Mutating a minibinder against a bacterial EthD domain-containing protein

The target is a bacterial EthD domain-containing protein: MVAIEIILFRNHMSLEEQHRWWLEDHAPIARNMPGLLGYTINLAGKGEGGEEPQICGTDTLTFASWDAAMTAYNSPEWTAARKHTEASGAKVLRTWIQRQATII

The starting binder is: SEEVSPEEFVEDIKTFLKDDFGIDPEKVEIDYTEDTSYVQIIMQFVSFLYKNFPNETAIDYVSKMLDFLEEKYGDDYFNN

Here is the predicted structure of the unmutated complex.
């Protein structure tokens, strides 16, 4: 199993508005990628003192193999998801996970 | 596709921040070794920007820094 990890950076929405956008507007588009076996969104919270998080959160897109991940990456469904994020003004950083090691 | 040393990567970002935002590179402290990932370096710059600028400015600066990195290094390779 391989994955693509995405850091979603803050745009000009409030954190709550950006979270709703991610779950309600974006996820229905992004879940359509071919070969997607898992899709997890990790929503960043405000600190105990109410401080803003520097990111909106992360997500993890899980695939059976590197070839499957690259097929999804090059798909029109990936392009639609990317354009939807771009339209929101949010930027992303991607990390390709070739192997996960669970210690406990 | 060509590997950039952590030192070169840090200096490229510092030069961008100086040229585009007027940020003094000597005020930006980045901790790295040869084993520090590009993502770890990027997040230190993100933290610096949020610490030193109002949230709306930091959001804009981070966005432009990430655009610079994508243009110079591409999406697929600066995460090695």
């Amino acid at each position: 199993m391989v994955a693509i990890e995405i850091i979603l950076f803050r745009n000009h929405m409030s954190l709550e508005e950006q979270h709703r956008w991610w779950l309600e507007d974006h996820a229905p588009i992004a879940r359509n990628m071919p070969g997607l076996l898992g899709y997890t969104i990790n929503l960043a919270g405000k600190g105990e003192g109410g401080e803003e998080p520097q990111i909106c959160g992360t997500d993890t897109l899980t695939f059976a193999s590197w070839d499957a991940a690259m097929t999804a990456y090059n798909s029109p469904e990936w392009t639609a998801a990317r354009k939807h994020t771009e339209a929101s003004g949010a930027k992303v950083l991607r990390t390709w996970i070739q192997r996960q090691a669970t210690i406990i | 596709s060509e590997e950039v040393s952590p030192e070169e990567f840090v200096e490229d970002i510092k030069t961008f921040l100086k040229d585009d935002f007027g940020i003094d590179p000597e005020k930006v402290e980045i901790d790295y070794t040869e084993d520090t990932s590009y993502v770890q370096i990027i997040m230190q710059f993100v933290s610096f920007l949020y610490k030193n600028f109002p949230n709306e400015t930091a959001i804009d600066y981070v966005s432009k820094m990430l655009d610079f990195l994508e243009e110079k290094y591409g999406d697929d390779y600066f995460n090695n």

Nothing here has been measured, and all structures and outcomes are computed predictions.

It would seem that Val39Ala, Tyr50Leu and Asn79His leave predicted affinity much lower. The mutant has no reliable placement, so its contacts are unknown. Binder Tyr50 rests against target Gln54 in the starting design while the other two only graze the target, making the lost ring a suspect.

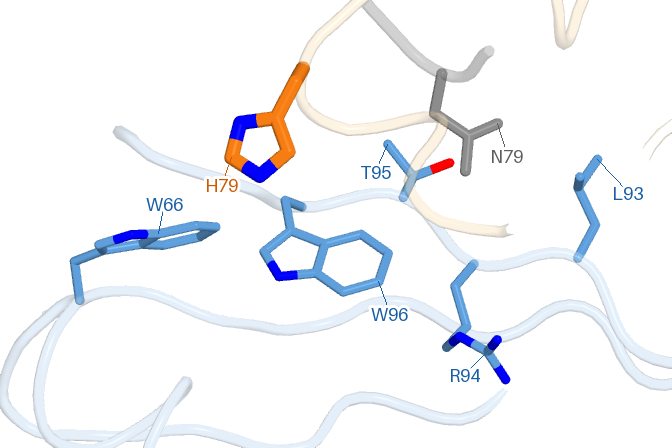
Asn79His, overlaid on the earlier pose near target Arg94 and Trp96, with the old side chain gray, the new one orange and target residues blue. Throughout, dashed lines are the polar contacts of just the one model drawn; a bond that most other predictions lack is treated as absent in the text.

Assuming the binder acquires Ser63Asn, Asp76Glu and Asn79Gly, the complex is expected to be more stable. In helix 3, Asn63 meets target Lys91 as serine did. In the tail loop, Glu76 gives up a hydrogen bond to target Tyr73, and Gly79 only brushes target Arg94. These contacts don't explain the gain. This mutant becomes the template, the design that further mutations build on.

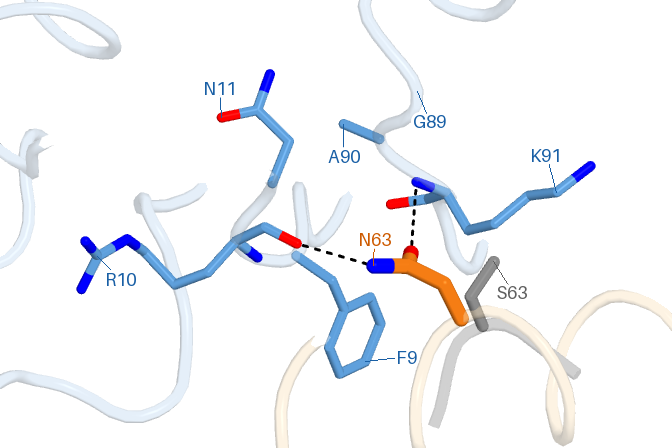
Ser63Asn beside target Gly89, Ala90 and Lys91.

With Val46Leu, Tyr50Met, Asp67Asn and Asn80Gly in place, predicted binding falls sharply, and no dependable complex emerges. Neutral Asn67 cannot reproduce aspartate's salt bridge to target Lys91, and the ring against target Gln54 is gone again. Either could matter.

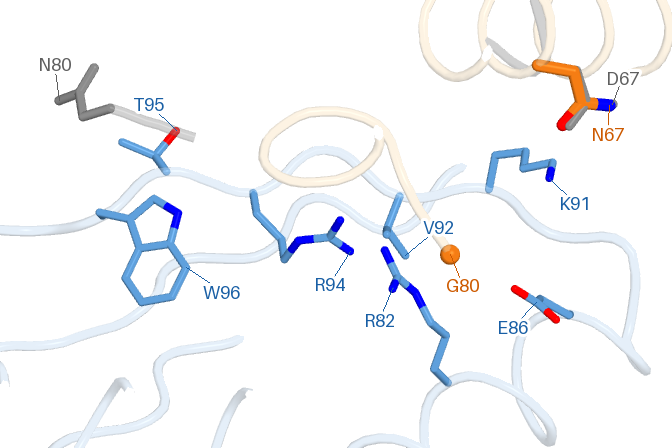
Asn80Gly and Asp67Asn, overlaid on the earlier pose near target Lys91 and Arg94.

As far as binding the target goes, Ile59Asn, Asn63Leu and Gly79Trp together are predicted to be very detrimental. The template's Ile59 lies against target Arg10 and Asn11, and a polar replacement may cover them poorly, although the mutant's position is too uncertain to tell.

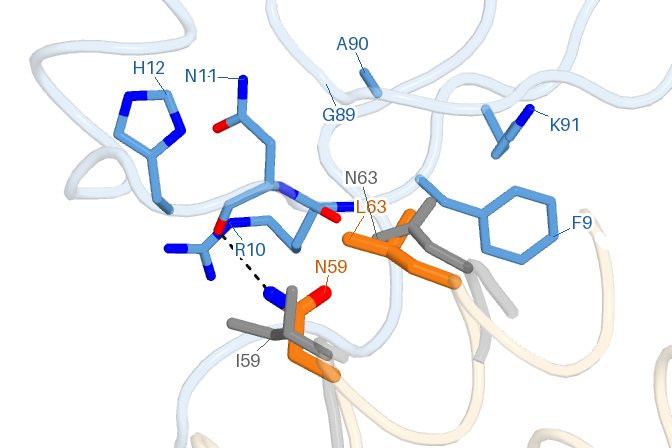
Asn63Leu and Ile59Asn with target Arg10, Asn11 and Lys91.

It would seem that Val46Thr, Asn63His, Asp67Tyr and Glu70Tyr leave computed affinity far lower, with no convincing docked arrangement. The binder loses two acidic side chains near target Lys91, plausibly weakening its attraction to that positive charge.

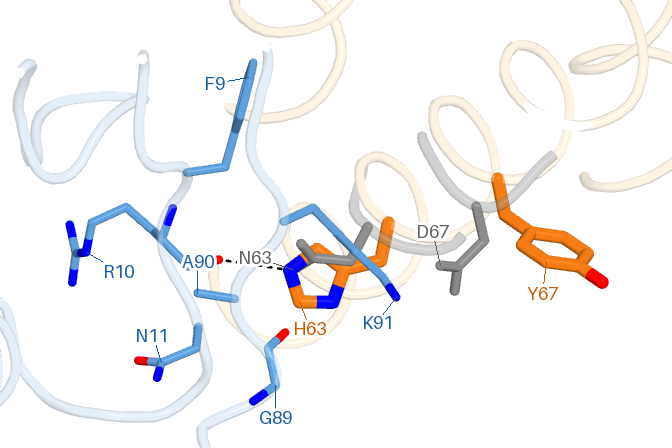
Asn63His and Asp67Tyr with target Phe9 and Lys91.

If the binder takes on Asn63Met, Asp67Tyr and Phe78His, the modelled complex is much less stable. Met63 shifts from target Lys91 to Gly89, and Tyr67 leans on that lysine without a salt bridge. His78 still meets target Leu93 and adds a hydrogen bond to the target's Arg94 backbone. The new contacts apparently cannot repay the lost charge pair and hydrophobic ring.

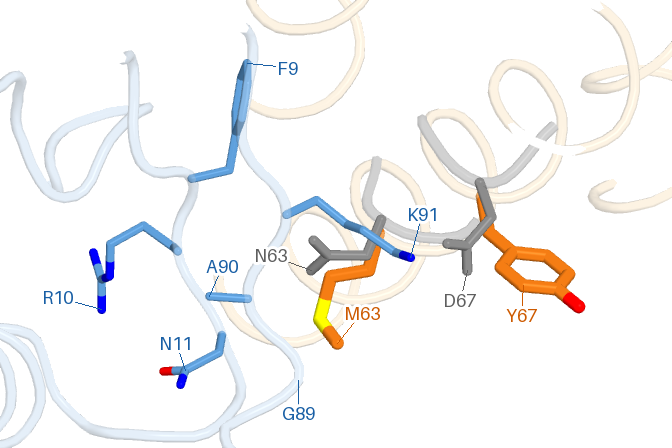
Asn63Met and Asp67Tyr with target Gly89 and Lys91.

With Met43Ala, Val46Leu and Phe78Tyr in place, predicted binding drops steeply, and the binder cannot be placed with confidence. Alanine removes most of the side chain covering target Phe9, while tyrosine adds a hydroxyl to the ring beside target Leu93. Both could spoil hydrophobic packing.

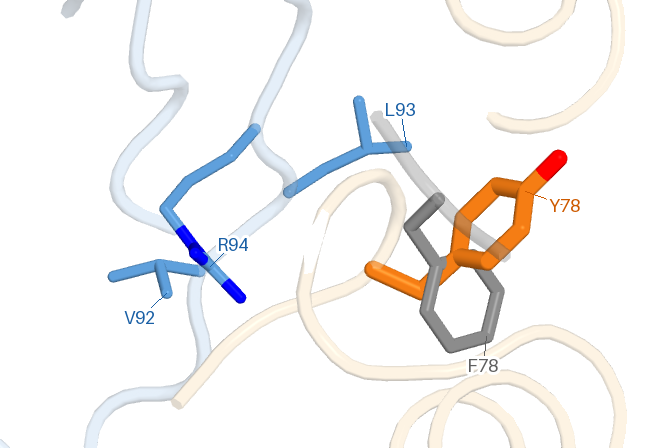
Phe78Tyr with target Val92, Leu93 and Arg94.

For binding the target, Ile42Val is predicted to be highly beneficial. This helix 2 residue touches target Leu93 before and after, but binder Phe78 gains a backbone hydrogen bond to target Arg94, and binder Asn80 reaches target Thr85. Trimming one methyl group may let the tail settle closer. This is the new template.

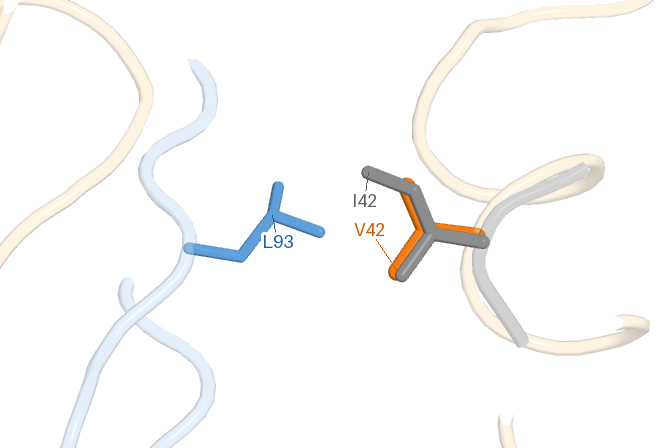
Ile42Val beside target Leu93.

It would seem that Tyr38Gln, Glu76Asp and Phe78Tyr leave predicted affinity much lower. Gln38 loses tyrosine's packing against target Leu93 and its hydrogen bond to the target's Arg94 backbone. Asp76 and Tyr78 only skim the surface, and binder Tyr77 and Gly79 lose their backbone pairing with target Arg94 and Val92. The tail appears to peel away.

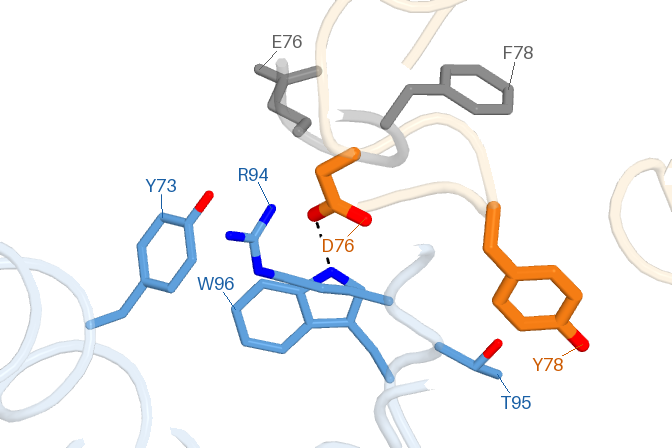
Phe78Tyr and Glu76Asp near target Tyr73, Arg94 and Trp96, with the old binder overlaid on the new pose.

Assuming the binder acquires Tyr38Leu, Val42Trp and Leu66Trp, the complex is expected to be far less stable. In the template, Tyr38 and Val42 sit on target Leu93, and Leu66 on target Phe9 and Lys91. Two tryptophans may overfill this space, though there is no trustworthy pose to check.

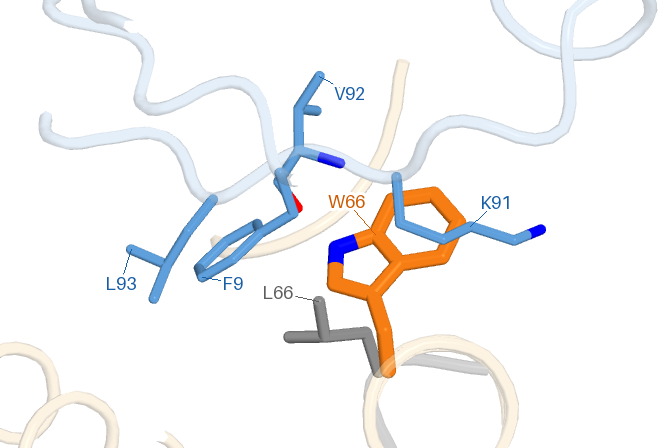
Leu66Trp, overlaid on the earlier pose near target Phe9, Lys91 and Leu93.

With Glu7Lys, Asn55Lys and Glu56Asp in place, predicted binding rises. Lys55 forms a salt bridge with target Glu52, which asparagine hardly reached, despite lying near the like charge of target Arg10. Asp56, unlike the glutamate, contacts target His12, as do binder Ile59 and Asp60 now. Position 7 stays off the interface, so the gain probably comes from helix 3. All three mutations join the template.

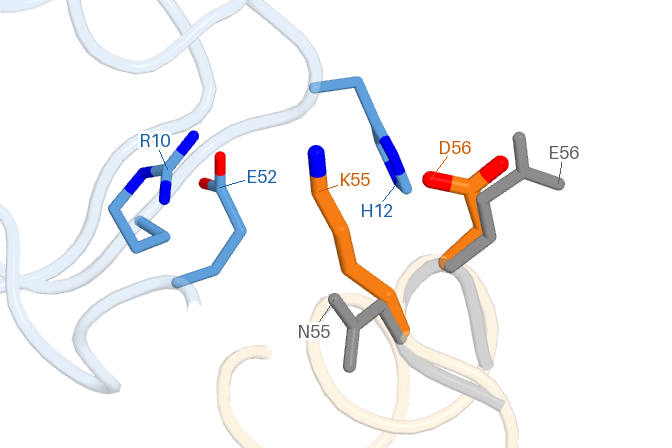
Asn55Lys and Glu56Asp with target Arg10, His12 and Glu52.

As far as binding goes, the combination of Pro25Lys, Val62Asn and Asp75Pro is computed to be very harmful. Polar Asn62 largely gives up valine's contact with target Phe9. Pro75 keeps a backbone hydrogen bond to target Arg94 but loses aspartate's hydrogen bond to target Tyr73 and salt bridge to target Arg82. Position 25 makes no lasting contact either way.

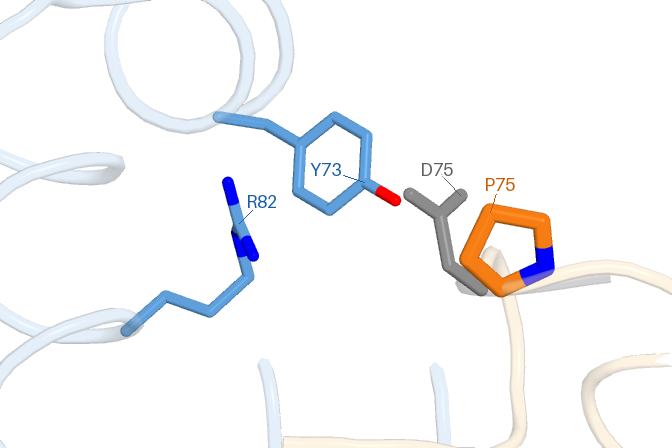
Asp75Pro with target Tyr73 and Arg82.

It would seem that Val46Ala, Ser47Thr, Tyr50Phe and Glu70Tyr leave modelled affinity lower. Ala46 trades target Phe9 for Gln54, Thr47 keeps the hydrogen bond to that glutamine, Phe50 spreads across target Glu52 to Gln54, and Tyr70 reaches target Lys91 and Val92. Meanwhile, binder Tyr38 slips off target Leu93, and binder Asp56 and Ile59 off target His12. These losses may outweigh the additions.

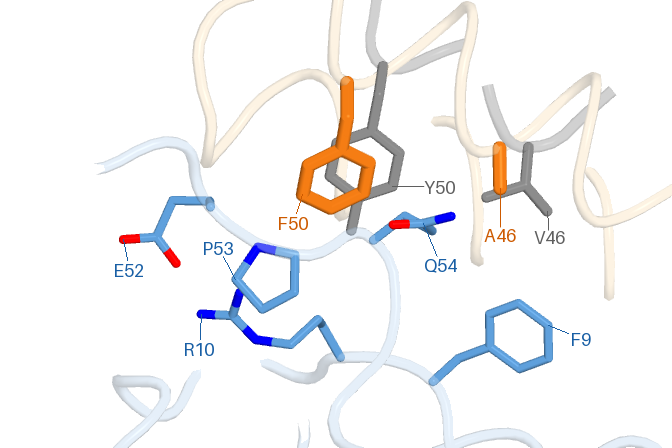
Tyr50Phe and Val46Ala with target Phe9, Glu52 and Gln54.

If the binder takes on Asn63Trp, Leu66Met and Asp75Trp, the complex is predicted to be about as stable as before. Trp63 stays on target Lys91 but drops a hydrogen bond to the target's Arg10 backbone. Met66 adds target Leu93 to leucine's contacts, and Trp75 lies against target Arg82 without the salt bridge. Gains and losses seem to cancel, and the template is unchanged.

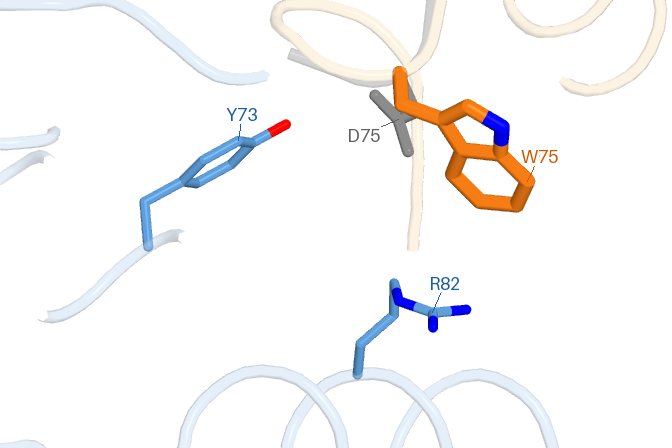
Asp75Trp with target Tyr73 and Arg82.

With Glu2Leu, Asp19Glu, Tyr61Ile and Asp75Pro in place, predicted binding rises, and this mutant becomes the template. The first three positions have no stable target contact before or after, and Pro75 again sheds the links to target Tyr73 and Arg82, so the contacts leave the gain unexplained. Since proline is acceptable here, Val62Asn looks the likelier culprit in the earlier Pro75 mutant.

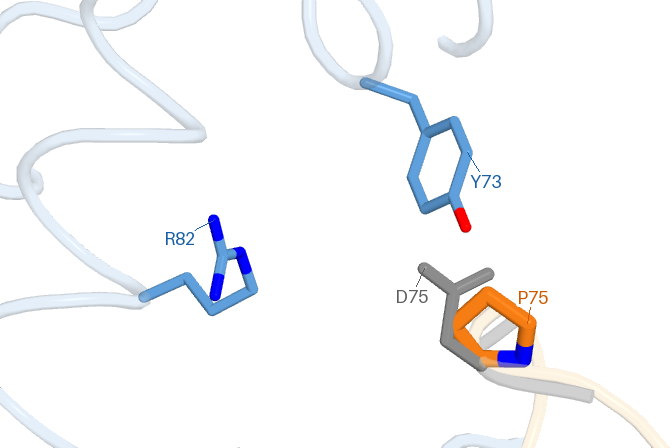
Asp75Pro near target Tyr73 and Arg82.

For binding the target, Asn63Trp, Pro75Trp and Tyr77Val together are predicted to be detrimental. Trp63 preserves asparagine's contacts, but Trp75 loses the backbone hydrogen bond to target Arg94. Val77 loses both tyrosine's backbone pairing with that arginine and its packing against target Trp96, which suggests the trouble lies in the tail.

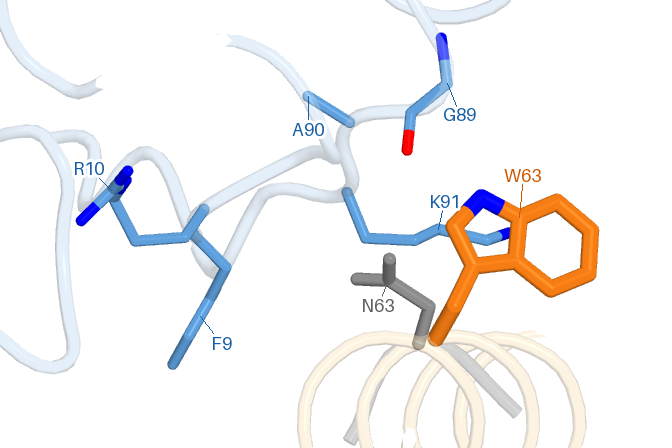
Asn63Trp with target Gly89 and Lys91.

It would seem that Asp56Lys, Ile59Asn and Glu76Ala leave predicted affinity far lower. Lys56 lets go of target His12, as does binder Asp60. Asn59 replaces isoleucine's broad packing with a hydrogen bond to the target's Asn11 backbone. Ala76 keeps a backbone hydrogen bond to target Trp96 but no longer rests against it or bonds to target Tyr73. Any of these losses could contribute.

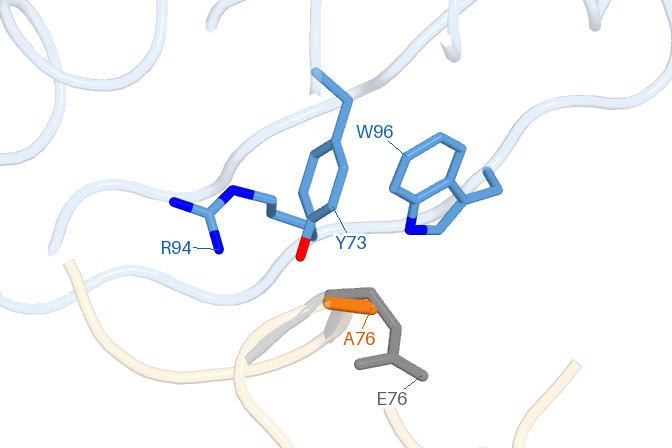
Glu76Ala with target Tyr73, Arg94 and Trp96.

The best design carries Glu2Leu, Glu7Lys, Asp19Glu, Ile42Val, Asn55Lys, Glu56Asp, Tyr61Ile, Ser63Asn, Asp75Pro, Asp76Glu and Asn79Gly. Its interface is confidently modelled, and it is predicted to bind far better than the starting binder.

Its sequence is: SLEVSPKEFVEDIKTFLKEDFGIDPEKVEIDYTEDTSYVQIVMQFVSFLYKNFPKDTAIDIVNKMLDFLEEKYGPEYFGN

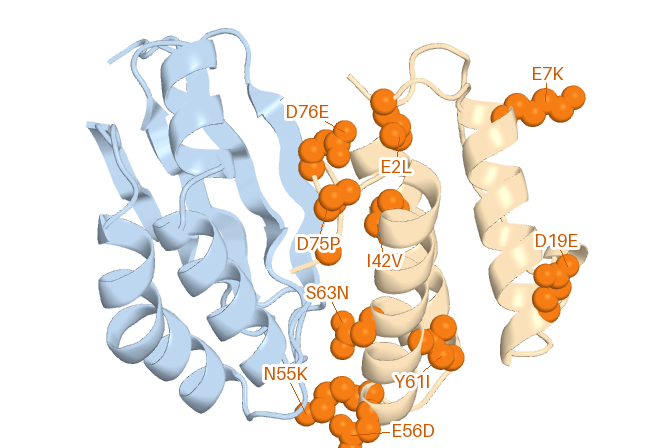
The final complex, with the target pale blue, the binder pale orange and side chains that differ from the start as orange spheres.

The predictions favor a snug hydrophobic face over target Phe9 and Leu93. Binder Met43, Val46, Val62 and Leu66 cover the former, and binder Tyr38, Val39, Val42 and Phe78 the latter. Only the preference for valine over isoleucine at 42 is tested alone, so the rest is inferred from combinations.

Around that face, they favor binder Lys55 near target Glu52, hydrophobic Ile59 with acidic Asp56 and Asp60 around target His12, an acid at 67 for target Lys91, and an aromatic ring at 50 against target Gln54. The favored tail pairs its backbone with target Val92 and Arg94 and lays binder Glu76 and Tyr77 against target Trp96. Binder positions 63 and 75 seem more forgiving. The changes the predictions discourage are extra bulk at 42, tryptophan at 66, small or polar replacements facing target Phe9, asparagine at 59, loss of the charge at 67, and replacing the aromatic residues at 38, 77 and 78 that appear to hold the tail against the target.